# Mutating a minibinder against CDP-paratose 2-epimerase

The surface that this binder covers on bacterial CDP-paratose 2-epimerase combines a helical stretch, rich in aromatic residues and methionine, with neighbouring loops that present proline and leucine. The binder is a helical miniprotein of 63 residues.

Target sequence: MRFQKTSVVDFPIGAVSDFHRNPKILKELTPPLAPVYFHRIEPLNEGSIVEMTIWLGCFPVFWRAKYIEVQKLSGFSDIQEKGPFKLWKHVHRFHDLENGKTEIDDNIEAEFKPGLKGMPGRLIWMGLHMLFYFRHWKTRKMLARFYPNAGYAIQYETR

Starting binder sequence: MSAEELAKAFIKAAKAGDKKKAESLMEKIFEKLEESPEERKKFRAKGLYFELAFYYPELMTRQ

Folding the sequences together gives this model.
Amino acid sequence: MRFQKTSVVDFPIGAVSDFHRNPKILKELTPPLAPVYFHRIEPLNEGSIVEMTIWLGCFPVFWRAKYIEVQKLSGFSDIQEKGPFKLWKHVHRFHDLENGKTEIDDNIEAEFKPGLKGMPGRLIWMGLHMLFYFRHWKTRKMLARFYPNAGYAIQYETR
Amino acid sequence: MSAEELAKAFIKAAKAGDKKKAESLMEKIFEKLEESPEERKKFRAKGLYFELAFYYPELMTRQ
């Protein structure tokens, strides 16, 4: 199954890319819904690891993600090494648009585990639209706080 | 309004197909839960995030 969410933000690709390289933003982009406990957050590099536990009611769901395909400006991907899915690949793409805007694209391809082992993945998948609504909403808010002159810089950078 | 009251209003707006109101209420829920540890604890103890996750995908797939 596949999920996609695309947004346009009024910030240059350099700001969007720098924002996502900050290891502290991952916690900020996690919605304050189900409890999430992060055990390990490595800086965004090829092969870097993020480990967390998601509490679905009283059920702990462990997840280890690994960063792959890390690009300087255009995005990165993460795969599940251990967790609730049989297959999970999340592709993050940043597309430079004219006049200092950036398109942020989140694309997920996943497969459920068979039988009862697939239930945690199905519950997480059900919440995926809300997760990415929050993530894109929070990204805009934090970009505005971190890069308050982005609109002004856009005018000068376009010559 | 409490996060629980906002969640009930969200569900009503989502059932009515009022996408703009449902999204506005969702953002208010996020803000309440980020600013108030007490509201977050009560919200989680009642399992309200399962209800939000259930109704939200149906509304958003009608873009």

Every verdict on binding here comes from a prediction, so structures and outcomes alike are computed rather than measured. Each mutant is made from, and compared with, the best design so far, which we call the reference. The starting design is our first reference.

## Phe30 to His

Does changing Phe30 to His make the binder–target association less stable? Yes, association is predicted to become far less stable. In the binder's second helix, Phe30 lies against target Leu33, Met130, Tyr133, Phe134 and Trp137. With histidine, the binder cannot be placed reliably. A smaller, polar ring probably suits this hydrophobic patch poorly.

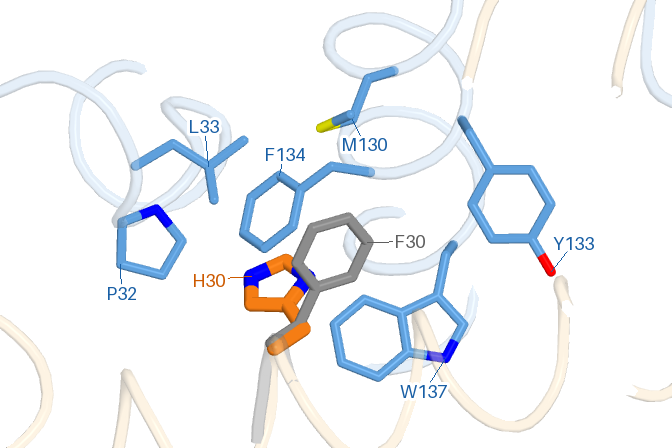
Phe30 to His is overlaid on the reference pose, with the old side chain gray, the new one orange, and target residues including Leu33, Met130, Phe134 and Trp137 blue. The close-ups each come from a single predicted structure, whose polar contacts are dashed; the text follows the consensus of the predictions, so the two can differ.

## Phe30 to Leu

Hypothetically, would Phe30 to Leu make this binder worse at binding the target or better? Far worse, the prediction says, and again no trustworthy bound arrangement emerges. Leucine is hydrophobic, so the patch seems also to need the size or flat shape of phenylalanine.

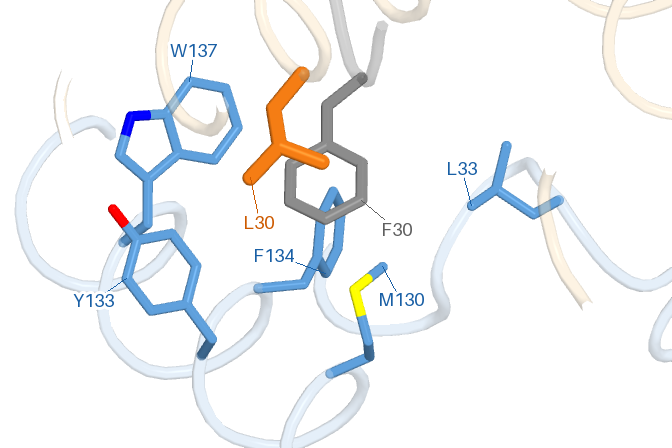
Phe30 to Leu is shown with target Leu33, Met130, Tyr133, Phe134 and Trp137.

## Arg44 to Lys

How would you characterise the impact of Arg44 to Lys on the bound state? The modelled bound state is destabilised. From the third helix, Arg44 hydrogen-bonds to the backbone of target Leu33 and rests on target Pro35. Lysine only leans on that leucine. Elsewhere, binder Pro57 meets target His129, and binder Phe50 leaves target Leu56. Since the charge is retained, arginine's reach and hydrogen bonding are probably what is missed.

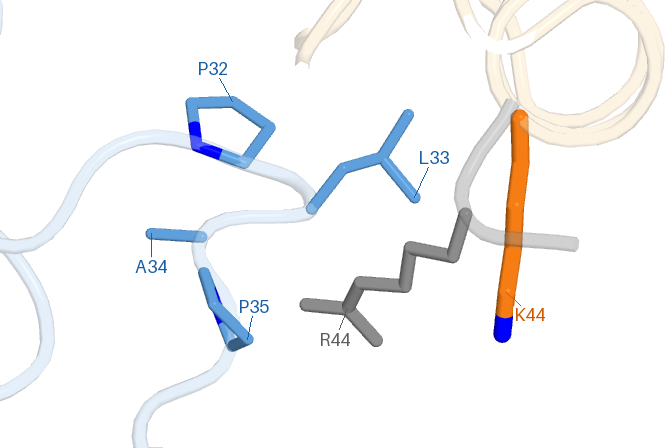
Arg44 to Lys is shown beside target Pro32, Leu33, Ala34 and Pro35.

## Glu27 to Ala

Does Glu27 to Ala make the association less stable? Yes, its predicted stability falls. Glu27, in the second helix, hydrogen-bonds to target Tyr133 and lies against both that ring and target Trp137. Alanine keeps only the tryptophan contact. A new contact between binder Pro57 and target His129 apparently does not make up for losing the tyrosine.

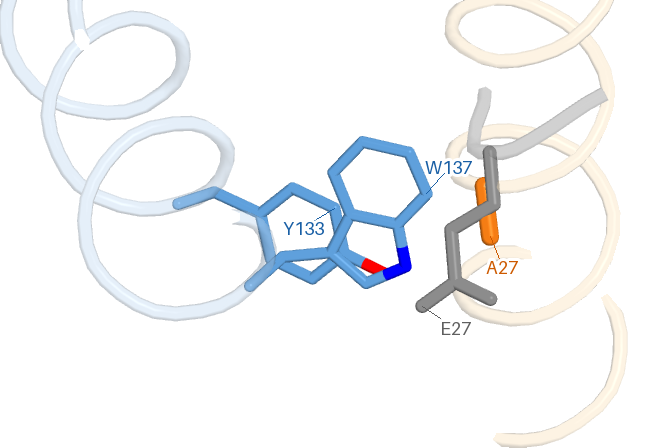
Glu27 to Ala is shown with target Tyr133 and Trp137.

## Glu27 to Asn

Would Glu27 to Asn make binding worse or better? Neither, as predicted binding is about the same. Asparagine no longer nestles against target Tyr133, but it still hydrogen-bonds to it and touches target Trp137. Taken with the alanine mutant, this suggests that the hydrogen bond matters more than the negative charge. The reference keeps Glu27.

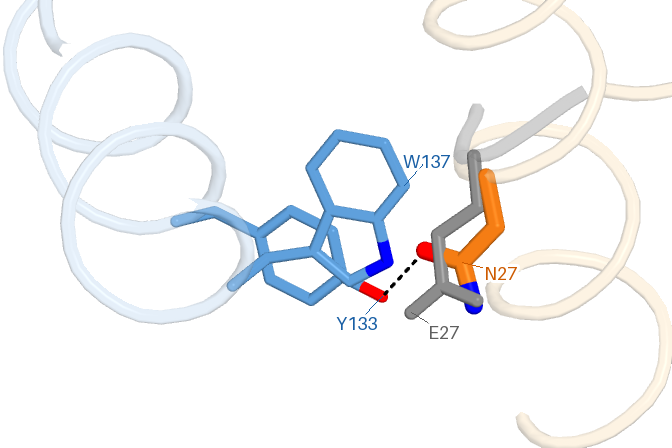
Glu27 to Asn is shown with target Tyr133 and Trp137.

## Tyr49 to Phe

What does Tyr49 to Phe do to the bound state? Its computed stability is essentially unaltered. In the fourth helix, Tyr49 covers target Leu33 and Ala34 and hydrogen-bonds to the backbone of target Gly57. Phenylalanine keeps the packing without the hydrogen bond, so the hydroxyl appears to add little. Tyr49 stays.

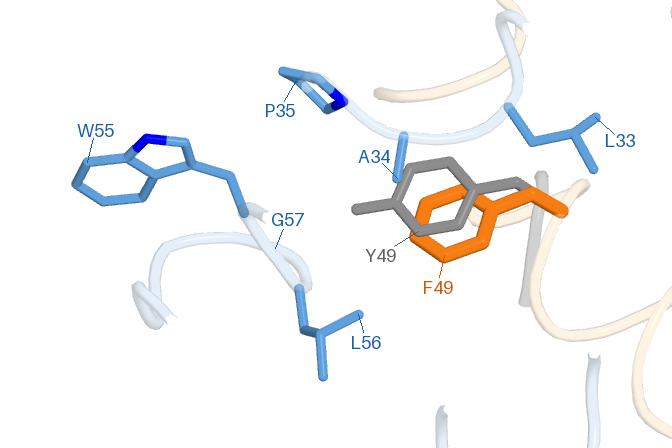
Tyr49 to Phe is shown among target residues including Leu33, Ala34 and Gly57.

## Leu33 to Ala

Does changing the binder's own Leu33 to Ala make the association less stable? Yes, far less stable in the prediction. This second-helix position touches target Pro32 both before and after, so the contacts alone do not explain the loss. Leucine's bulk may fill space at the interface or support the binder's fold.

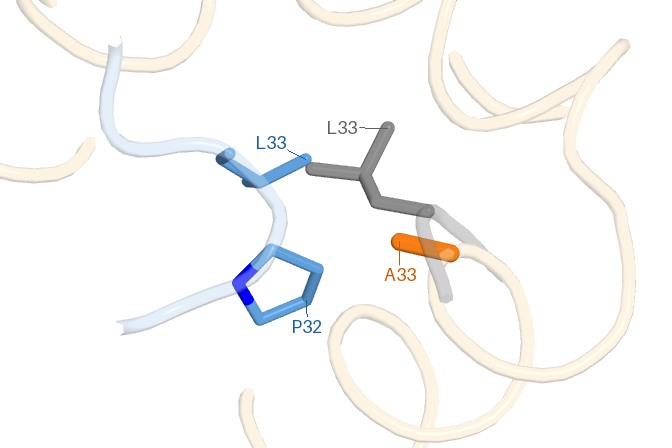
Binder Leu33 to Ala is shown beside target Pro32 and Leu33.

## Phe30 to Gln

Would Phe30 to Gln leave the binder worse or better at binding? Predicted binding is far worse. The ring that lay among the target's aromatic residues gives way to a flexible, polar side chain, and the binder's placement becomes uncertain. As with histidine and leucine, the likely cause is the loss of a broad, nonpolar ring.

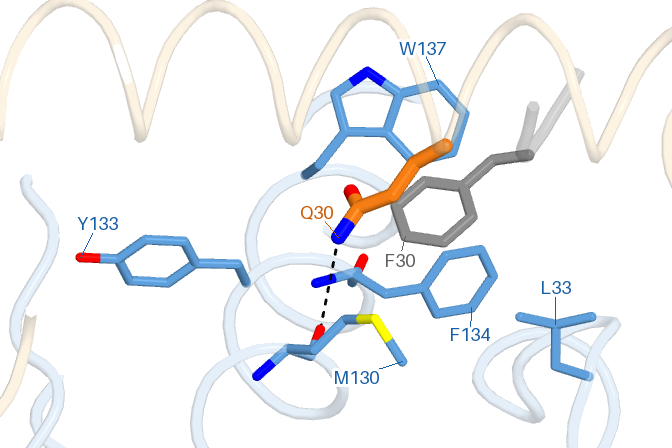
Phe30 to Gln is shown with target Leu33, Met130, Tyr133, Phe134 and Trp137.

## Phe50 to Tyr

How does Phe50 to Tyr affect the bound state? It is predicted to be destabilised. Phe50, in the fourth helix, sits against target Leu56 and Gly57. Tyrosine exchanges that packing for a hydrogen bond to the Gly57 backbone. This may be a poor trade because both partners must give up bonds to water to make it.

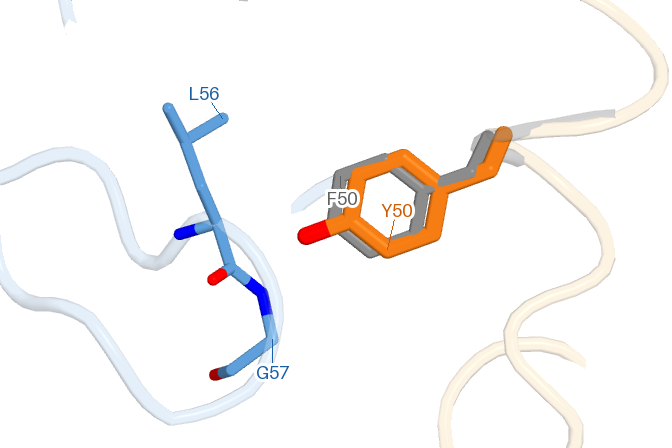
Phe50 to Tyr is shown with target Leu56 and Gly57.

## Glu34 to Ala

Does Glu34 to Ala weaken the association? Yes, the modelled association is much weaker. Although near the like-charged target Glu28, this second-helix glutamate forms a salt bridge with target Lys138 and contacts target Phe134. Alanine loses both and merely grazes target Pro32. Binder Glu31 gains a salt bridge to target Lys141, and binder Pro57 meets target His129, but these seem inadequate substitutes.

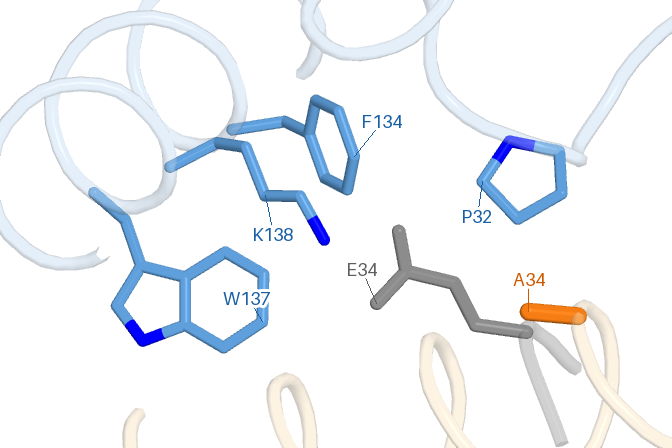
Glu34 to Ala is shown with target Pro32, Phe134, Trp137 and Lys138.

## Leu52 to Lys

Would you expect Leu52 to Lys to make binding worse or better? It is computed to be far worse. Leu52, in the fourth helix, makes a hydrophobic contact with target Met130. Lysine finds no lasting partner on the target, and binder Phe50 loses target Leu56. A charged group is probably costly in this nonpolar setting.

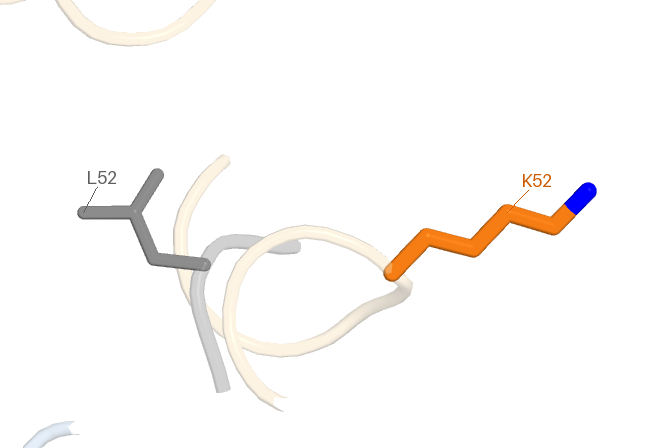
Leu52 to Lys is shown with the reference binder overlaid on the mutant's pose and no target residue near enough to draw.

## Arg44 to Gly

How would you describe the effect of Arg44 to Gly on the bound state? The predicted bound state is strongly destabilised. The hydrogen bond to target Leu33 and the contact with target Pro35 both disappear, although binder Glu34 gains packing against target Lys138. Besides offering no side chain to reach the loop, glycine may loosen the third helix.

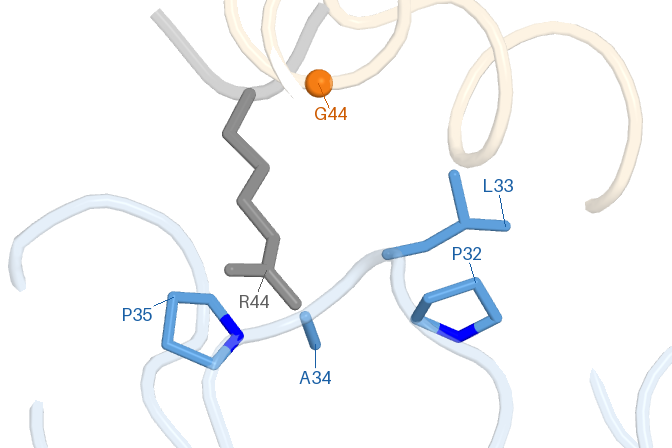
Arg44 to Gly is shown beside the target loop from Pro32 to Pro35.

## Glu23 to Gln

Does Glu23 to Gln make the association less stable? No, predicted stability is about the same. Either side chain reaches from the second helix to lie against target Tyr133. They are similar in shape, and the charge appears dispensable. The reference retains Glu23.

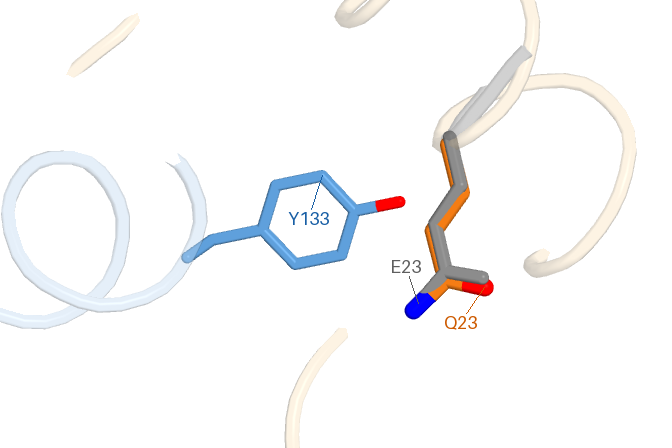
Glu23 to Gln is shown with target Tyr133.

## Arg44 to Asp

Hypothetically, would Arg44 to Asp make binding worse or better? Far worse, according to the prediction. The short, acidic side chain only brushes target Leu33, losing the hydrogen bond and the contact with target Pro35. Binder Arg40 gains a hydrogen bond to the backbone of target Pro32, while binder Phe50 loses target Leu56. Lysine costs less than glycine or aspartate, which suggests that a long, positive side chain does part of arginine's job.

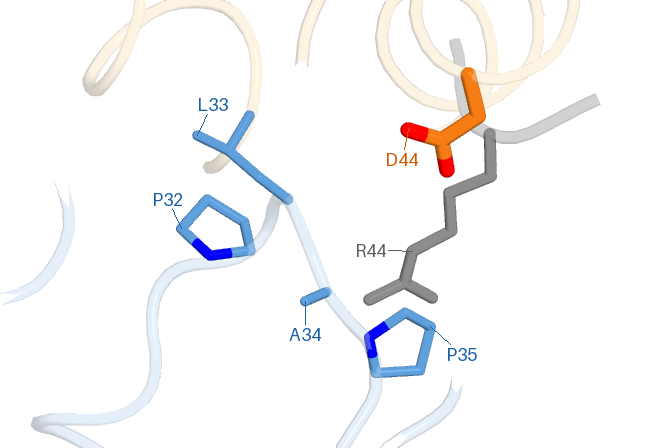
Arg44 to Asp is shown beside target Pro32, Leu33, Ala34 and Pro35.

## Ala53 to Trp

What is the impact of Ala53 to Trp on the bound state? The computed bound state is destabilised. In the fourth helix, Ala53 just skims target Met126, Gly127 and Met130. Tryptophan presses against target Ala34, Ile124, Gly127, Met130 and Leu131 and hydrogen-bonds to the backbone of target Leu123. However, binder Met26 loses target Met130. The large ring may win its contacts by disturbing the fit around it.

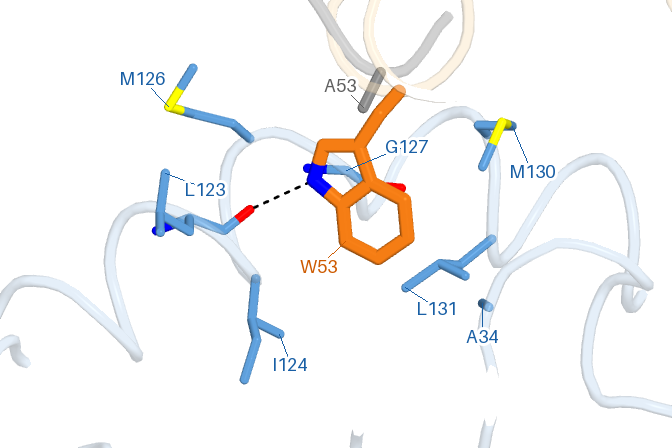
Ala53 to Trp is shown with target Ala34, Leu123, Ile124, Met126, Gly127, Met130 and Leu131.

## Met60 to Arg

Does Met60 to Arg make the association less stable? No, association is predicted to become more stable. Neither side chain holds a persistent contact with the target from this spot late in the fourth helix, so the contacts leave the gain unexplained. This mutant becomes the reference, and Arg60 is carried forward.

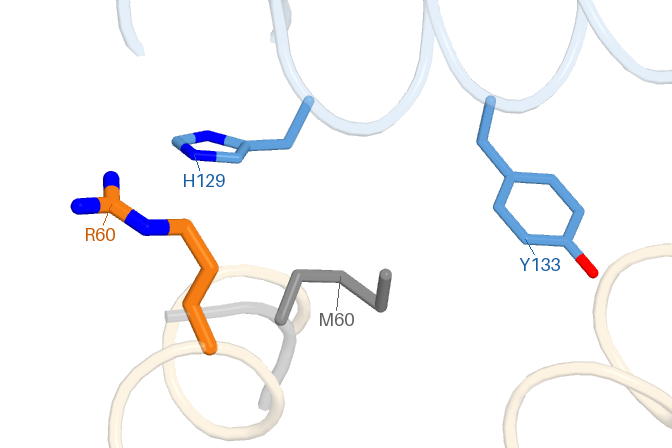
Met60 to Arg is shown with target His129 and Tyr133.

## Pro57 to His

Would Pro57 to His make the new reference worse at binding or better? Far better, in the prediction. Pro57 has no consistent target contact in the reference, whereas histidine settles against target Met126. Binder Arg60 now lies near the like-charged target Lys5, binder Phe43 loses target Leu33, and binder Ala53 loses target Met126. The gain may come from the new packing, from freeing the fourth helix of proline's backbone constraint, or from both. His57 joins Arg60 in the reference.

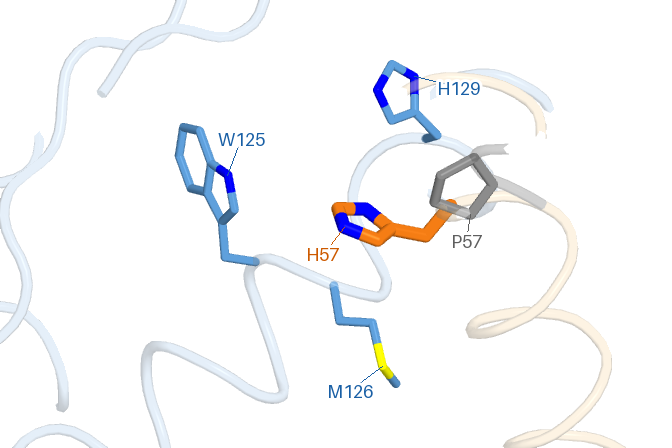
Pro57 to His is shown with target Trp125, Met126 and His129.

## Arg40 to Tyr

How would you characterise the impact of Arg40 to Tyr on the bound state? Its modelled stability is about the same. At this third-helix position, tyrosine keeps arginine's contact with target Pro32 and adds a hydrogen bond to the backbone of target Leu33. Binder Tyr49 also gains one to the backbone of target Trp55. These bonds may simply replace bonds to water. The reference keeps Arg40.

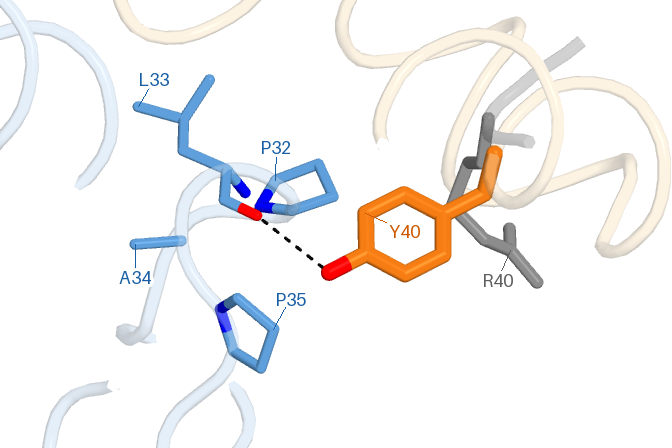
Arg40 to Tyr is shown beside the target loop from Pro32 to Pro35.

## Arg60 to Tyr

Does Arg60 to Tyr make the association less stable? Yes, it is predicted to be far less stable. In the current reference, Arg60 rests against target His129 and sits near target Lys5. Tyrosine keeps the histidine contact and removes the apparent repulsion, so the contacts do not account for the loss. Arginine may suit the solvent or the wider charge environment better than either tyrosine or methionine. Arg60 stays.

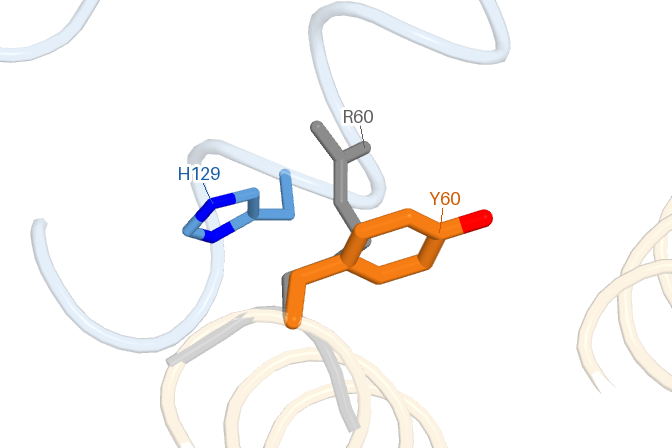
Arg60 to Tyr is shown with target His129.

## The resulting design and the target's preferences

The best design overall carries Met60 to Arg and Pro57 to His. It is predicted to bind far better than the starting design, and its interface is modelled with confidence.

Final binder sequence: MSAEELAKAFIKAAKAGDKKKAESLMEKIFEKLEESPEERKKFRAKGLYFELAFYYHELRTRQ

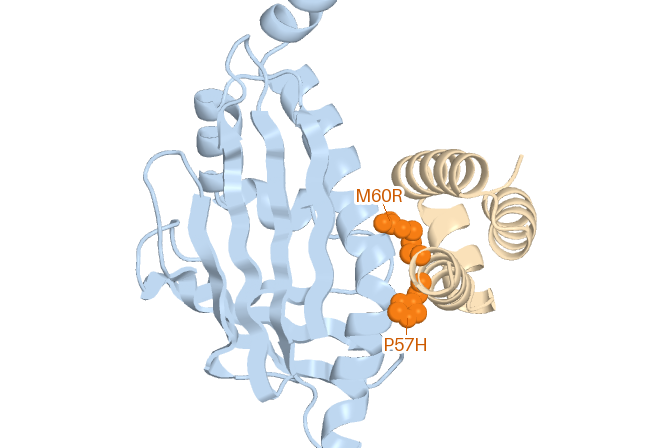
The final complex is shown with the target pale blue, the binder pale orange, and the changed side chains, His57 and Arg60, as orange spheres.

The predictions favor a hydrophobic centre on the binder: phenylalanine at 30 against target Met130, Phe134 and Trp137, leucine at 52 on target Met130, and leucine at 33 beside target Pro32. Around it, they favor a hydrogen-bonding side chain at 27 for target Tyr133, glutamate at 34 for target Lys138, and arginine at 44 to reach the loop at target Pro35. In the binder's fourth helix, they prefer phenylalanine to tyrosine at 50 and alanine to tryptophan at 53, along with histidine at 57 against target Met126 and arginine at 60 beside target His129.

Binder positions 23, 40 and 49 tolerate the replacements tried. The predictions argue against putting polar or charged groups in the hydrophobic centre, shortening the side chains that reach the target's loop and Lys138, and giving up established packing for extra bulk or a new hydrogen bond.